# Substitutions in a nanobody against an Aspergillus TUDOR domain protein

The target was the hypervirulence associated TUDOR domain-containing protein of Aspergillus, or possibly one domain of it: MTESQIPDSIVREGGTRPYVTPYLDKPKFHVGDQVYVVGPDGNLEGVFLVASVLAPDSCTLSDEYGNPAKGGTAIKVESLVAA

The starting binder was a 125-residue nanobody, numbered here sequentially: EVQLLESGGGEVQPGGSLRLSCAASGFTVESNIMSWYRQAPGKQREWVSTIFHGGKTFYAESVKGRFTISRDNAKNTLYLQMSSLRAEDTAVYYCAKIELGRGPSGRYSTSDAYWGQGTLVTVKP

Predicted complex (target, then binder):
């Protein structure tokens, strides 16, 4: 059964390659997600929106009006937490 | 009523390890933002670490790699595992339940906290 004439709904191959980690220290964010930013002093600030995803570990943020937040700079996902 | 009770402090040599505990009542640590802070003599209270209700953790740069925040949700207890201790880690350590409020910009930000009584950690020279 060479691929069994599977239609374009082949998402089953993605669903079986689990990256299952018991410790989710690498959540991915998507454009439009609401987040808080944790600063170097431990203060939270939010809510911001993920404006773009630059890499698995970085993104840019916007305010609630769509303007670039944090100067439009790349923000490491490790500084973000879902709101 | 919210109560936080820290324990586990004491004297330790440089390079040593301690684990601090914070027994919580009146709320569940799992559903809240929990932090450790510390205050050295004559200095302002400073942030050490935070764990969010989803489990994500954050650390001050001065302790990253040496301290680990964790919790035991069944015991409703927050922990701080400290290793590679240095003299500058000497302080009273406080457990905190973080409260969010609206800041001047209308955004939510850290505004206040419920604090425990503190536990003293002394790292001898």

All structures and binding effects described here were computed, not measured.

The site lay mainly on target residues Tyr36 to Phe48 and Val77 to Val81. From the binder's CDR2, Phe52 and Phe58 covered a largely hydrophobic patch formed by target Val38, Leu44, Ser79 and Val81, while Lys56 hydrogen-bonded to nearby target backbone. CDR3 met target Tyr36 and the stretch from Asn43 to Phe48, and the binder's framework Trp47 rested against target Pro40, Asp41 and Gly42. Each candidate was built on the best design so far, the parent sequence.

## F52I/K56L

F52I/K56L left the predicted hold on the target far looser than at the start. Binder Phe52 had covered target Leu44 and Val81, and binder Lys56 had donated hydrogen bonds to the backbone of target Val77 and Leu80, which a leucine side chain cannot do. The candidate could not be placed reliably, and either substitution might have been responsible.

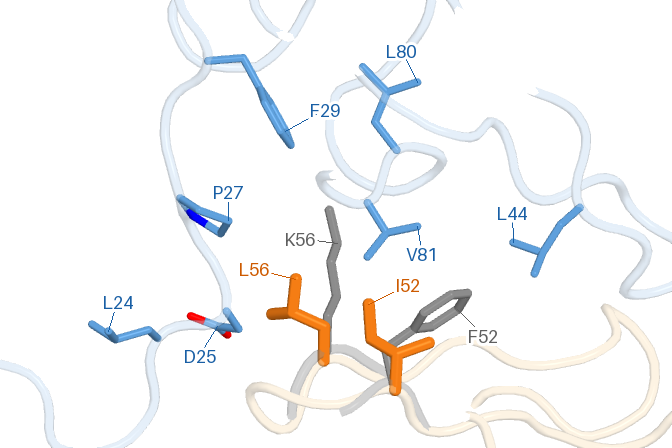
F52I/K56L laid onto the parent pose, with old side chains gray, new ones orange and target residues, including Leu44, Leu80 and Val81, blue. These views use one predicted model apiece and draw its polar contacts as dashes; some don't hold up in repeat predictions, and the text doesn't count them.

## Y108F

Y108F made essentially no difference to predicted binding and was not kept. The hydrogen bond to target Gly46 ran between backbones, so it survived removal of the hydroxyl. Binder Arg107 lost its salt bridge to target Glu64, apparently at little cost.

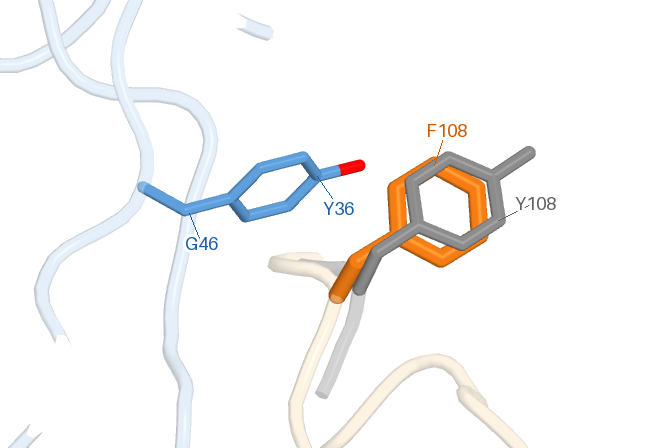
Y108F beside target Tyr36 and Gly46.

## S109T

The S109T candidate outperformed the parent sequence in modelled binding and replaced it. Serine had only grazed target Leu44, whereas threonine hydrogen-bonded to its backbone. Both carry a hydroxyl, so the added methyl may have helped orient that group.

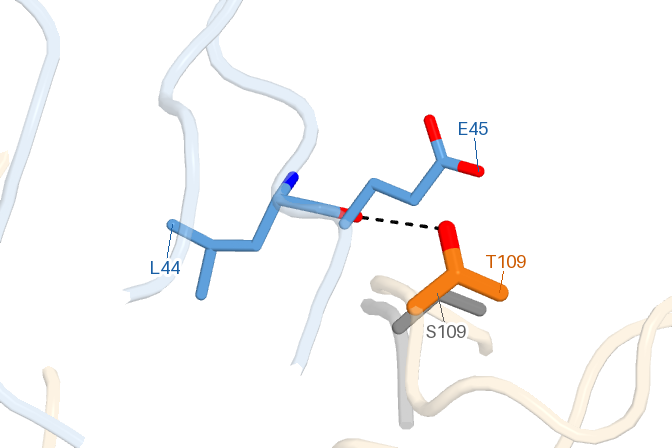
S109T beside target Leu44 and Glu45.

## F58R

F58R loosened the predicted hold. The phenyl ring had lain against target Val38, Ser79 and Val81; arginine instead bonded to the backbone of target Glu78 and Leu80. Binder Trp47 picked up target Val38, but binder Lys56 lost its bonds to the target backbone. Arginine probably sacrificed hydrophobic packing only to compete with its neighbor.

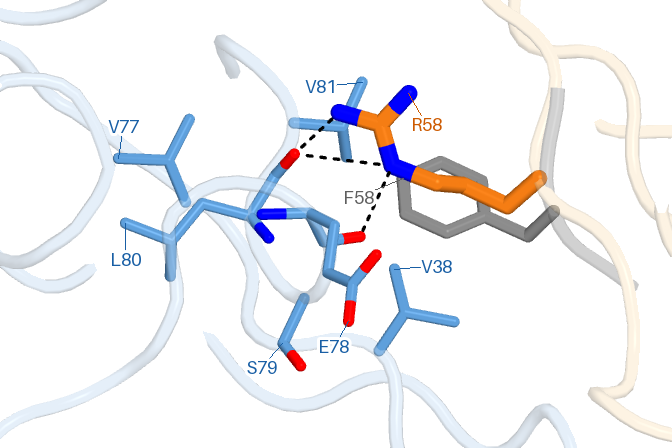
F58R with target Val38 and Val77 through Val81.

## F58Y/T109L

F58Y/T109L hurt predicted binding badly, and no dependable pose emerged. Tyrosine added a hydroxyl to the ring that had covered target Val38 and Val81, while leucine removed the hydroxyl available to the backbone of target Leu44. Their effects could not be separated.

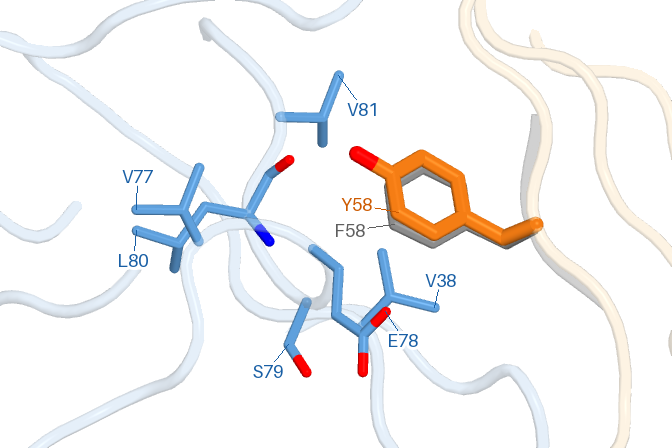
F58Y laid onto the parent pose, near target Val38, Ser79 and Val81.

## K56R/L100D

The K56R/L100D candidate underperformed the parent sequence in computed binding. Binder Arg56 touched target Pro27 and bonded to the backbone of target Glu78 and Leu80, where lysine had reached Val77 and Leu80. Binder Asp100 kept contact with target Tyr36 and hydrogen-bonded to it, but gave up leucine's contact with target Leu44. The pose shifted, and binder Arg107 came away from target Glu45, Gly46 and Phe48. A carboxylate beside hydrophobic surface was a plausible cause, although it was not tested alone.

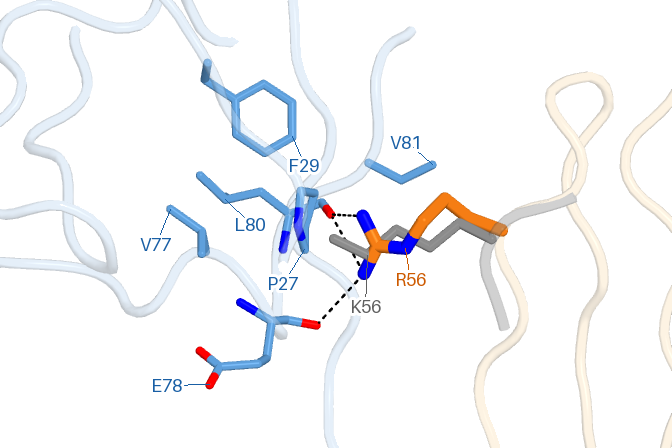
K56R near target Pro27, Val77, Glu78 and Leu80.

## T110G

T110G left the modelled grip weaker. Threonine had rested against target Asn43 and hydrogen-bonded to the backbone of target Leu44, while glycine only brushed Leu44. Removing the side chain probably cost packing and made the loop more flexible.

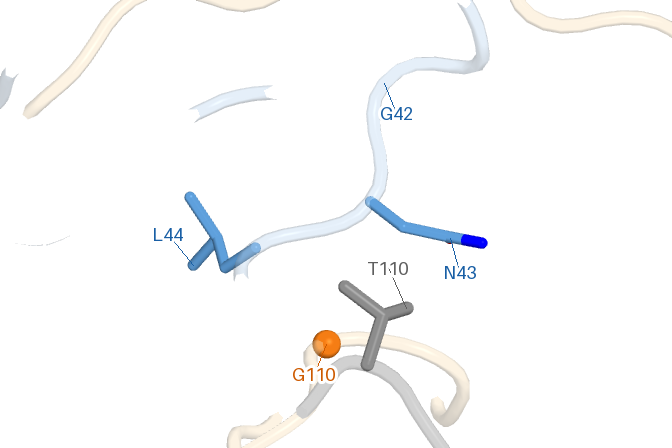
T110G beside target Gly42, Asn43 and Leu44.

## V29L/Y108G

V29L/Y108G hurt predicted binding. Binder position 29 had no persistent target contact before or after. Binder Gly108 lost the backbone hydrogen bond to target Gly46, and binder Arg107 and Thr110 slipped off target Glu45 and Asn43, respectively. Since phenylalanine had preserved that bond, a ring may have steadied the loop, though V29L could also have contributed.

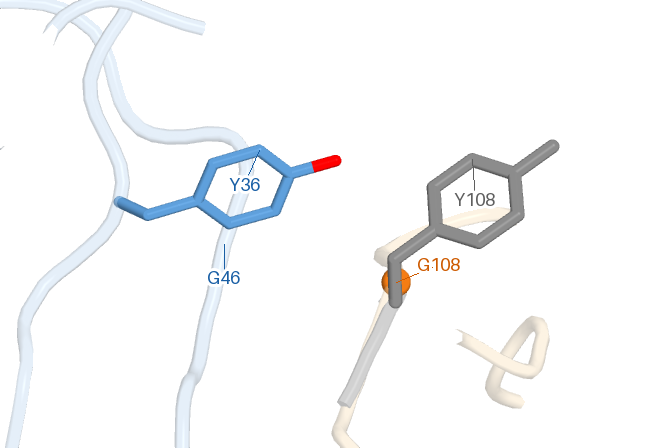
Y108G beside target Tyr36 and Gly46.

## I33V/F58L

The I33V/F58L candidate fell far short of the parent sequence in predicted binding, and its placement was uncertain. Binder Ile33 had only skimmed target Leu44, so losing the ring over target Val38, Ser79 and Val81 seemed the likelier cause, without being isolated.

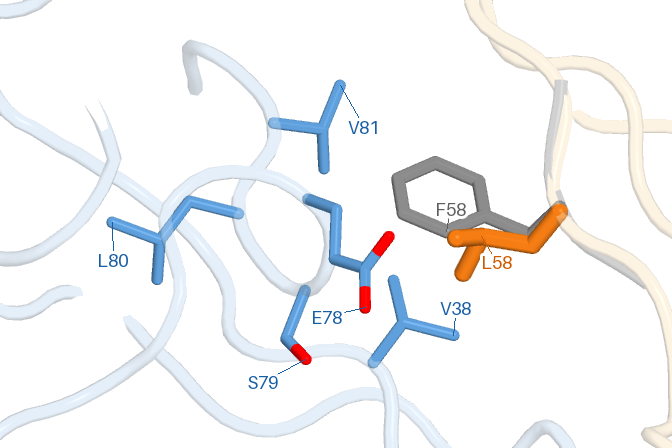
F58L laid onto the parent pose, near target Val38, Ser79 and Val81.

## F58W/Y108H

F58W/Y108H left the computed hold much looser, with no trustworthy pose to inspect. Tryptophan may have been too large for the patch at target Val38 and Val81, or the smaller, more polar histidine may have unsettled the backbone pairing with target Gly46.

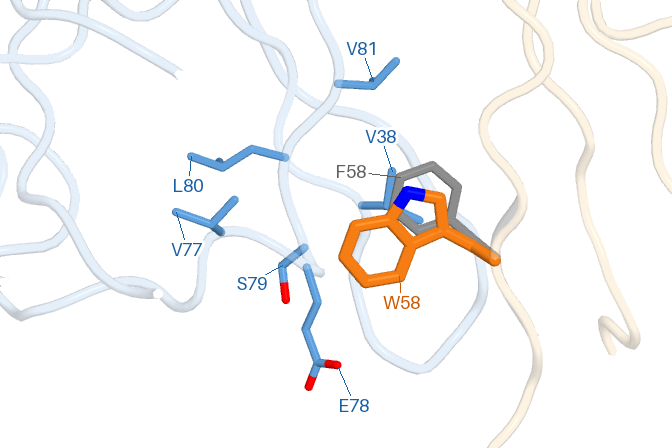
F58W laid onto the parent pose, with target Val38 and Val77 through Val81.

## E30S/H53P

E30S/H53P helped predicted binding, and both substitutions were carried forward. Neither position engaged the target consistently before or after, so the contacts did not explain the gain. Proline might have stiffened CDR2 next to binder Phe52, but removing the glutamate could equally have mattered.

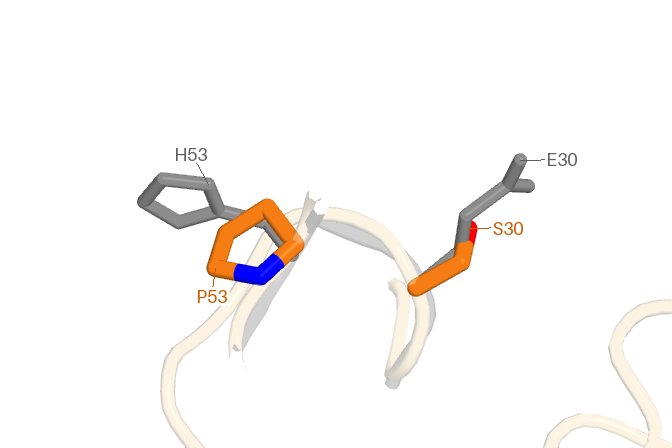
E30S/H53P, with no target residue close enough to be drawn.

## F58K

The F58K candidate greatly underperformed the parent sequence in modelled binding. Lysine still touched target Val38, but traded packing against target Ser79 and Val81 for bonds to the backbone of Glu78 and Leu80. Binder Lys56 again lost its hydrogen bonds, and binder Phe52 left target Val38, although binder Ile33 settled against target Leu44. As with arginine, new polar contacts seemed a poor exchange for the ring.

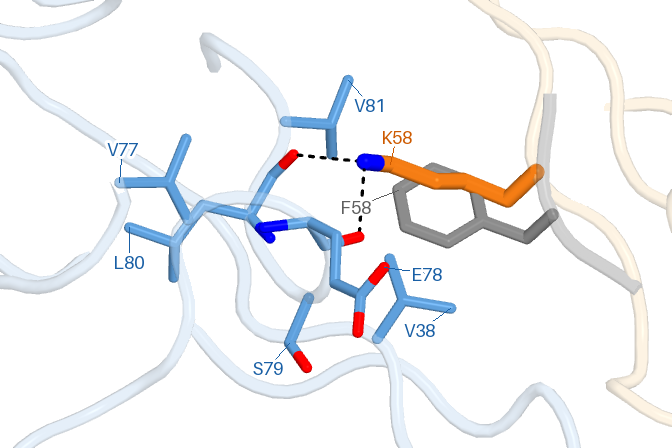
F58K with target Val38 and Val77 through Val81.

## R102G

R102G loosened the predicted hold. Neither residue made lasting contact with the target, yet binder Arg107 lost target Glu45 and Gly46, and binder Thr110 lost target Asn43. The effect was presumably indirect, with glycine relaxing the shape of CDR3.

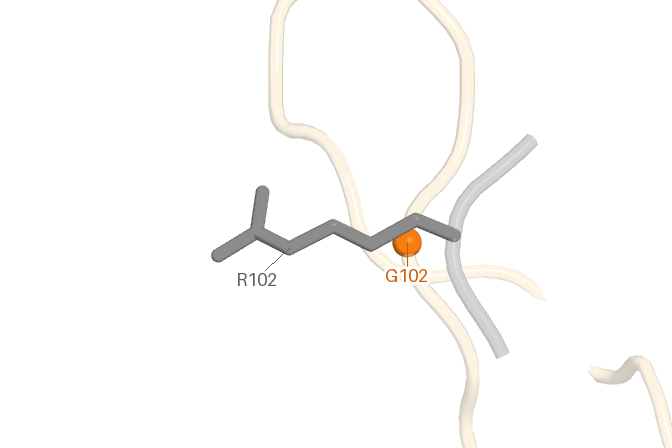
R102G, with no target residue near enough to be shown.

## L100D/R107E

L100D/R107E severely hurt predicted binding, and the candidate could not be positioned with confidence. Binder Leu100 had covered target Tyr36 and Leu44, and binder Arg107 had lain along target Glu45, Gly46 and Phe48. Carboxylates would be expected to suit neither the hydrophobic patch nor the acidic surroundings of target Glu45, Asp63 and Glu64, though each one's share was unknown.

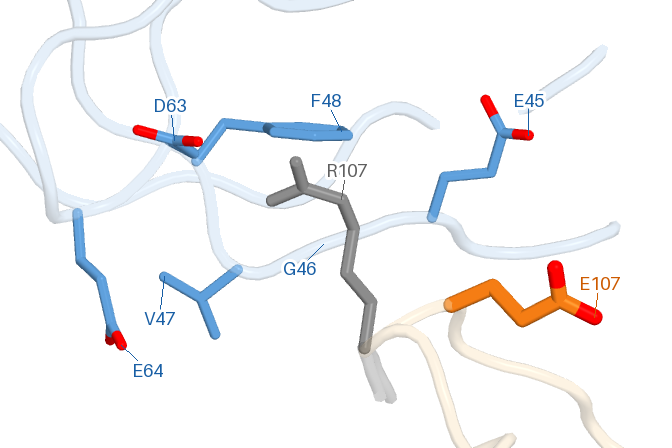
R107E near target Glu45, Phe48, Asp63 and Glu64.

## T110V/S111G

The T110V/S111G candidate outperformed the parent sequence in computed binding and took its place. Binder Val110 gave up threonine's hydrogen bonds to target Leu44, but packed against both Asn43 and Leu44 and bonded to Asn43 through its own backbone. Binder position 111 still had no steady contact, while binder Tyr108 gained packing against target Tyr36, Gly46 and Val47. Together, a branched hydrophobic side chain and a flexible neighbor may have let the loop seat more closely.

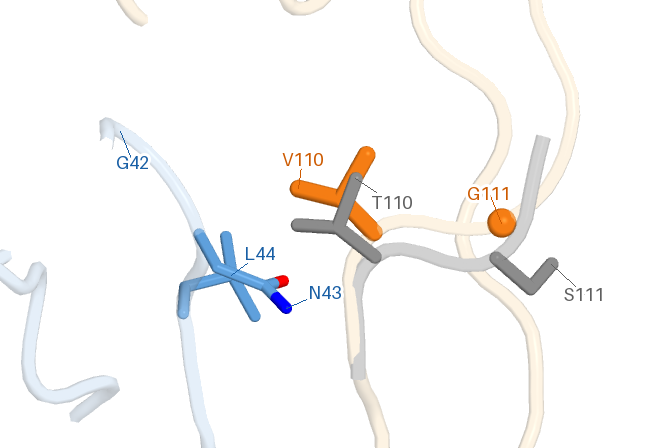
T110V/S111G with target Gly42, Asn43 and Leu44.

## F58I

F58I left the predicted grip far weaker and the pose unresolved. As a single substitution, it suggested that hydrophobicity alone was insufficient here: a short, branched side chain probably could not span target Val38, Ser79 and Val81 as the flat ring had.

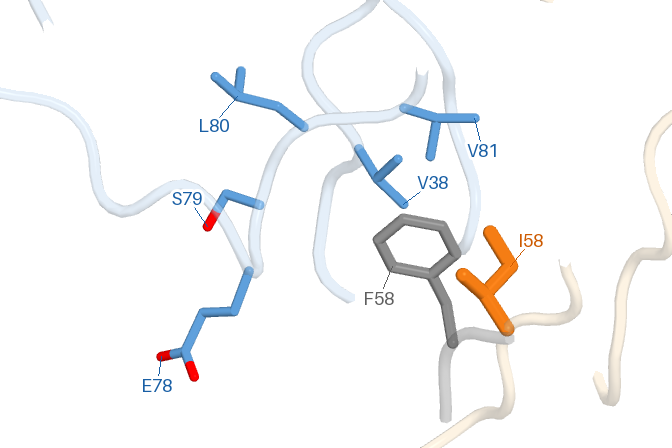
F58I near target Val38, Ser79 and Val81.

## F52I

F52I sharply reduced predicted binding and gave no reliable placement. In this parent sequence, binder Phe52 had bridged target Val38, Leu44 and Val81, which isoleucine probably lacked the reach and shape to do. This substitution could therefore have accounted for the F52I/K56L result, leaving the effect of K56L unknown.

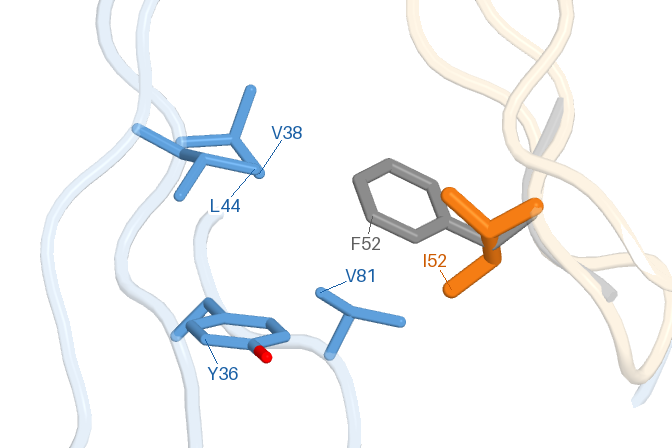
F52I laid onto the parent pose, near target Tyr36, Val38, Leu44 and Val81.

## The resulting design and what the predictions favor

The best design combined E30S/H53P/S109T/T110V/S111G. It had a confidently modelled interface and was predicted to bind far better than the start.

Its sequence was: EVQLLESGGGEVQPGGSLRLSCAASGFTVSSNIMSWYRQAPGKQREWVSTIFPGGKTFYAESVKGRFTISRDNAKNTLYLQMSSLRAEDTAVYYCAKIELGRGPSGRYTVGDAYWGQGTLVTVKP

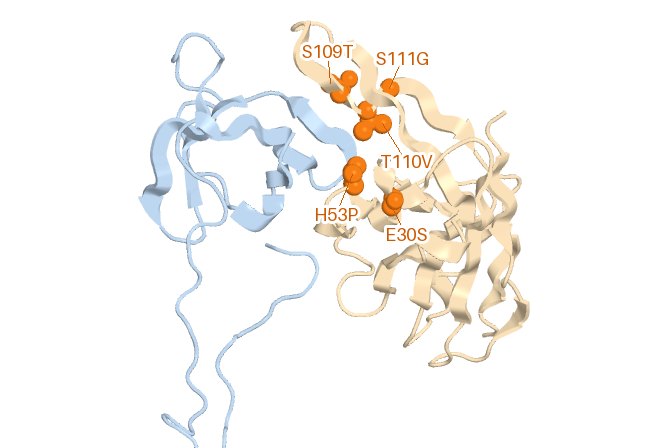
The whole final complex, with the target pale blue, the binder pale orange and side chains that differ from the start as orange spheres.

The predictions favor phenylalanine at binder positions 52 and 58, over target Val38, Leu44 and Val81. Around these rings, the best design kept Lys56 as a donor to the backbone of target Val77 and Leu80, hydrophobic Leu100 against target Tyr36 and Leu44, and Trp47, which was never varied, against target Pro40 to Gly42.

Further along CDR3, they favor Arg107 beside target Glu45 and Phe48, tyrosine or phenylalanine at 108 with its backbone paired to target Gly46, and threonine at 109. Binder position 110 appears to need a small branched side chain, with valine doing best alongside Gly111. Away from the interface, they favor keeping binder Arg102 and the Ser30/Pro53 pair.

They disfavor isoleucine at binder position 52 or 58, a positive charge at 58, and glycine at 102 or 110. On the weaker evidence of paired substitutions, they also argue against acids at 100 and 107, glycine or histidine at 108, leucine at 109, and leucine, tyrosine or tryptophan at 58.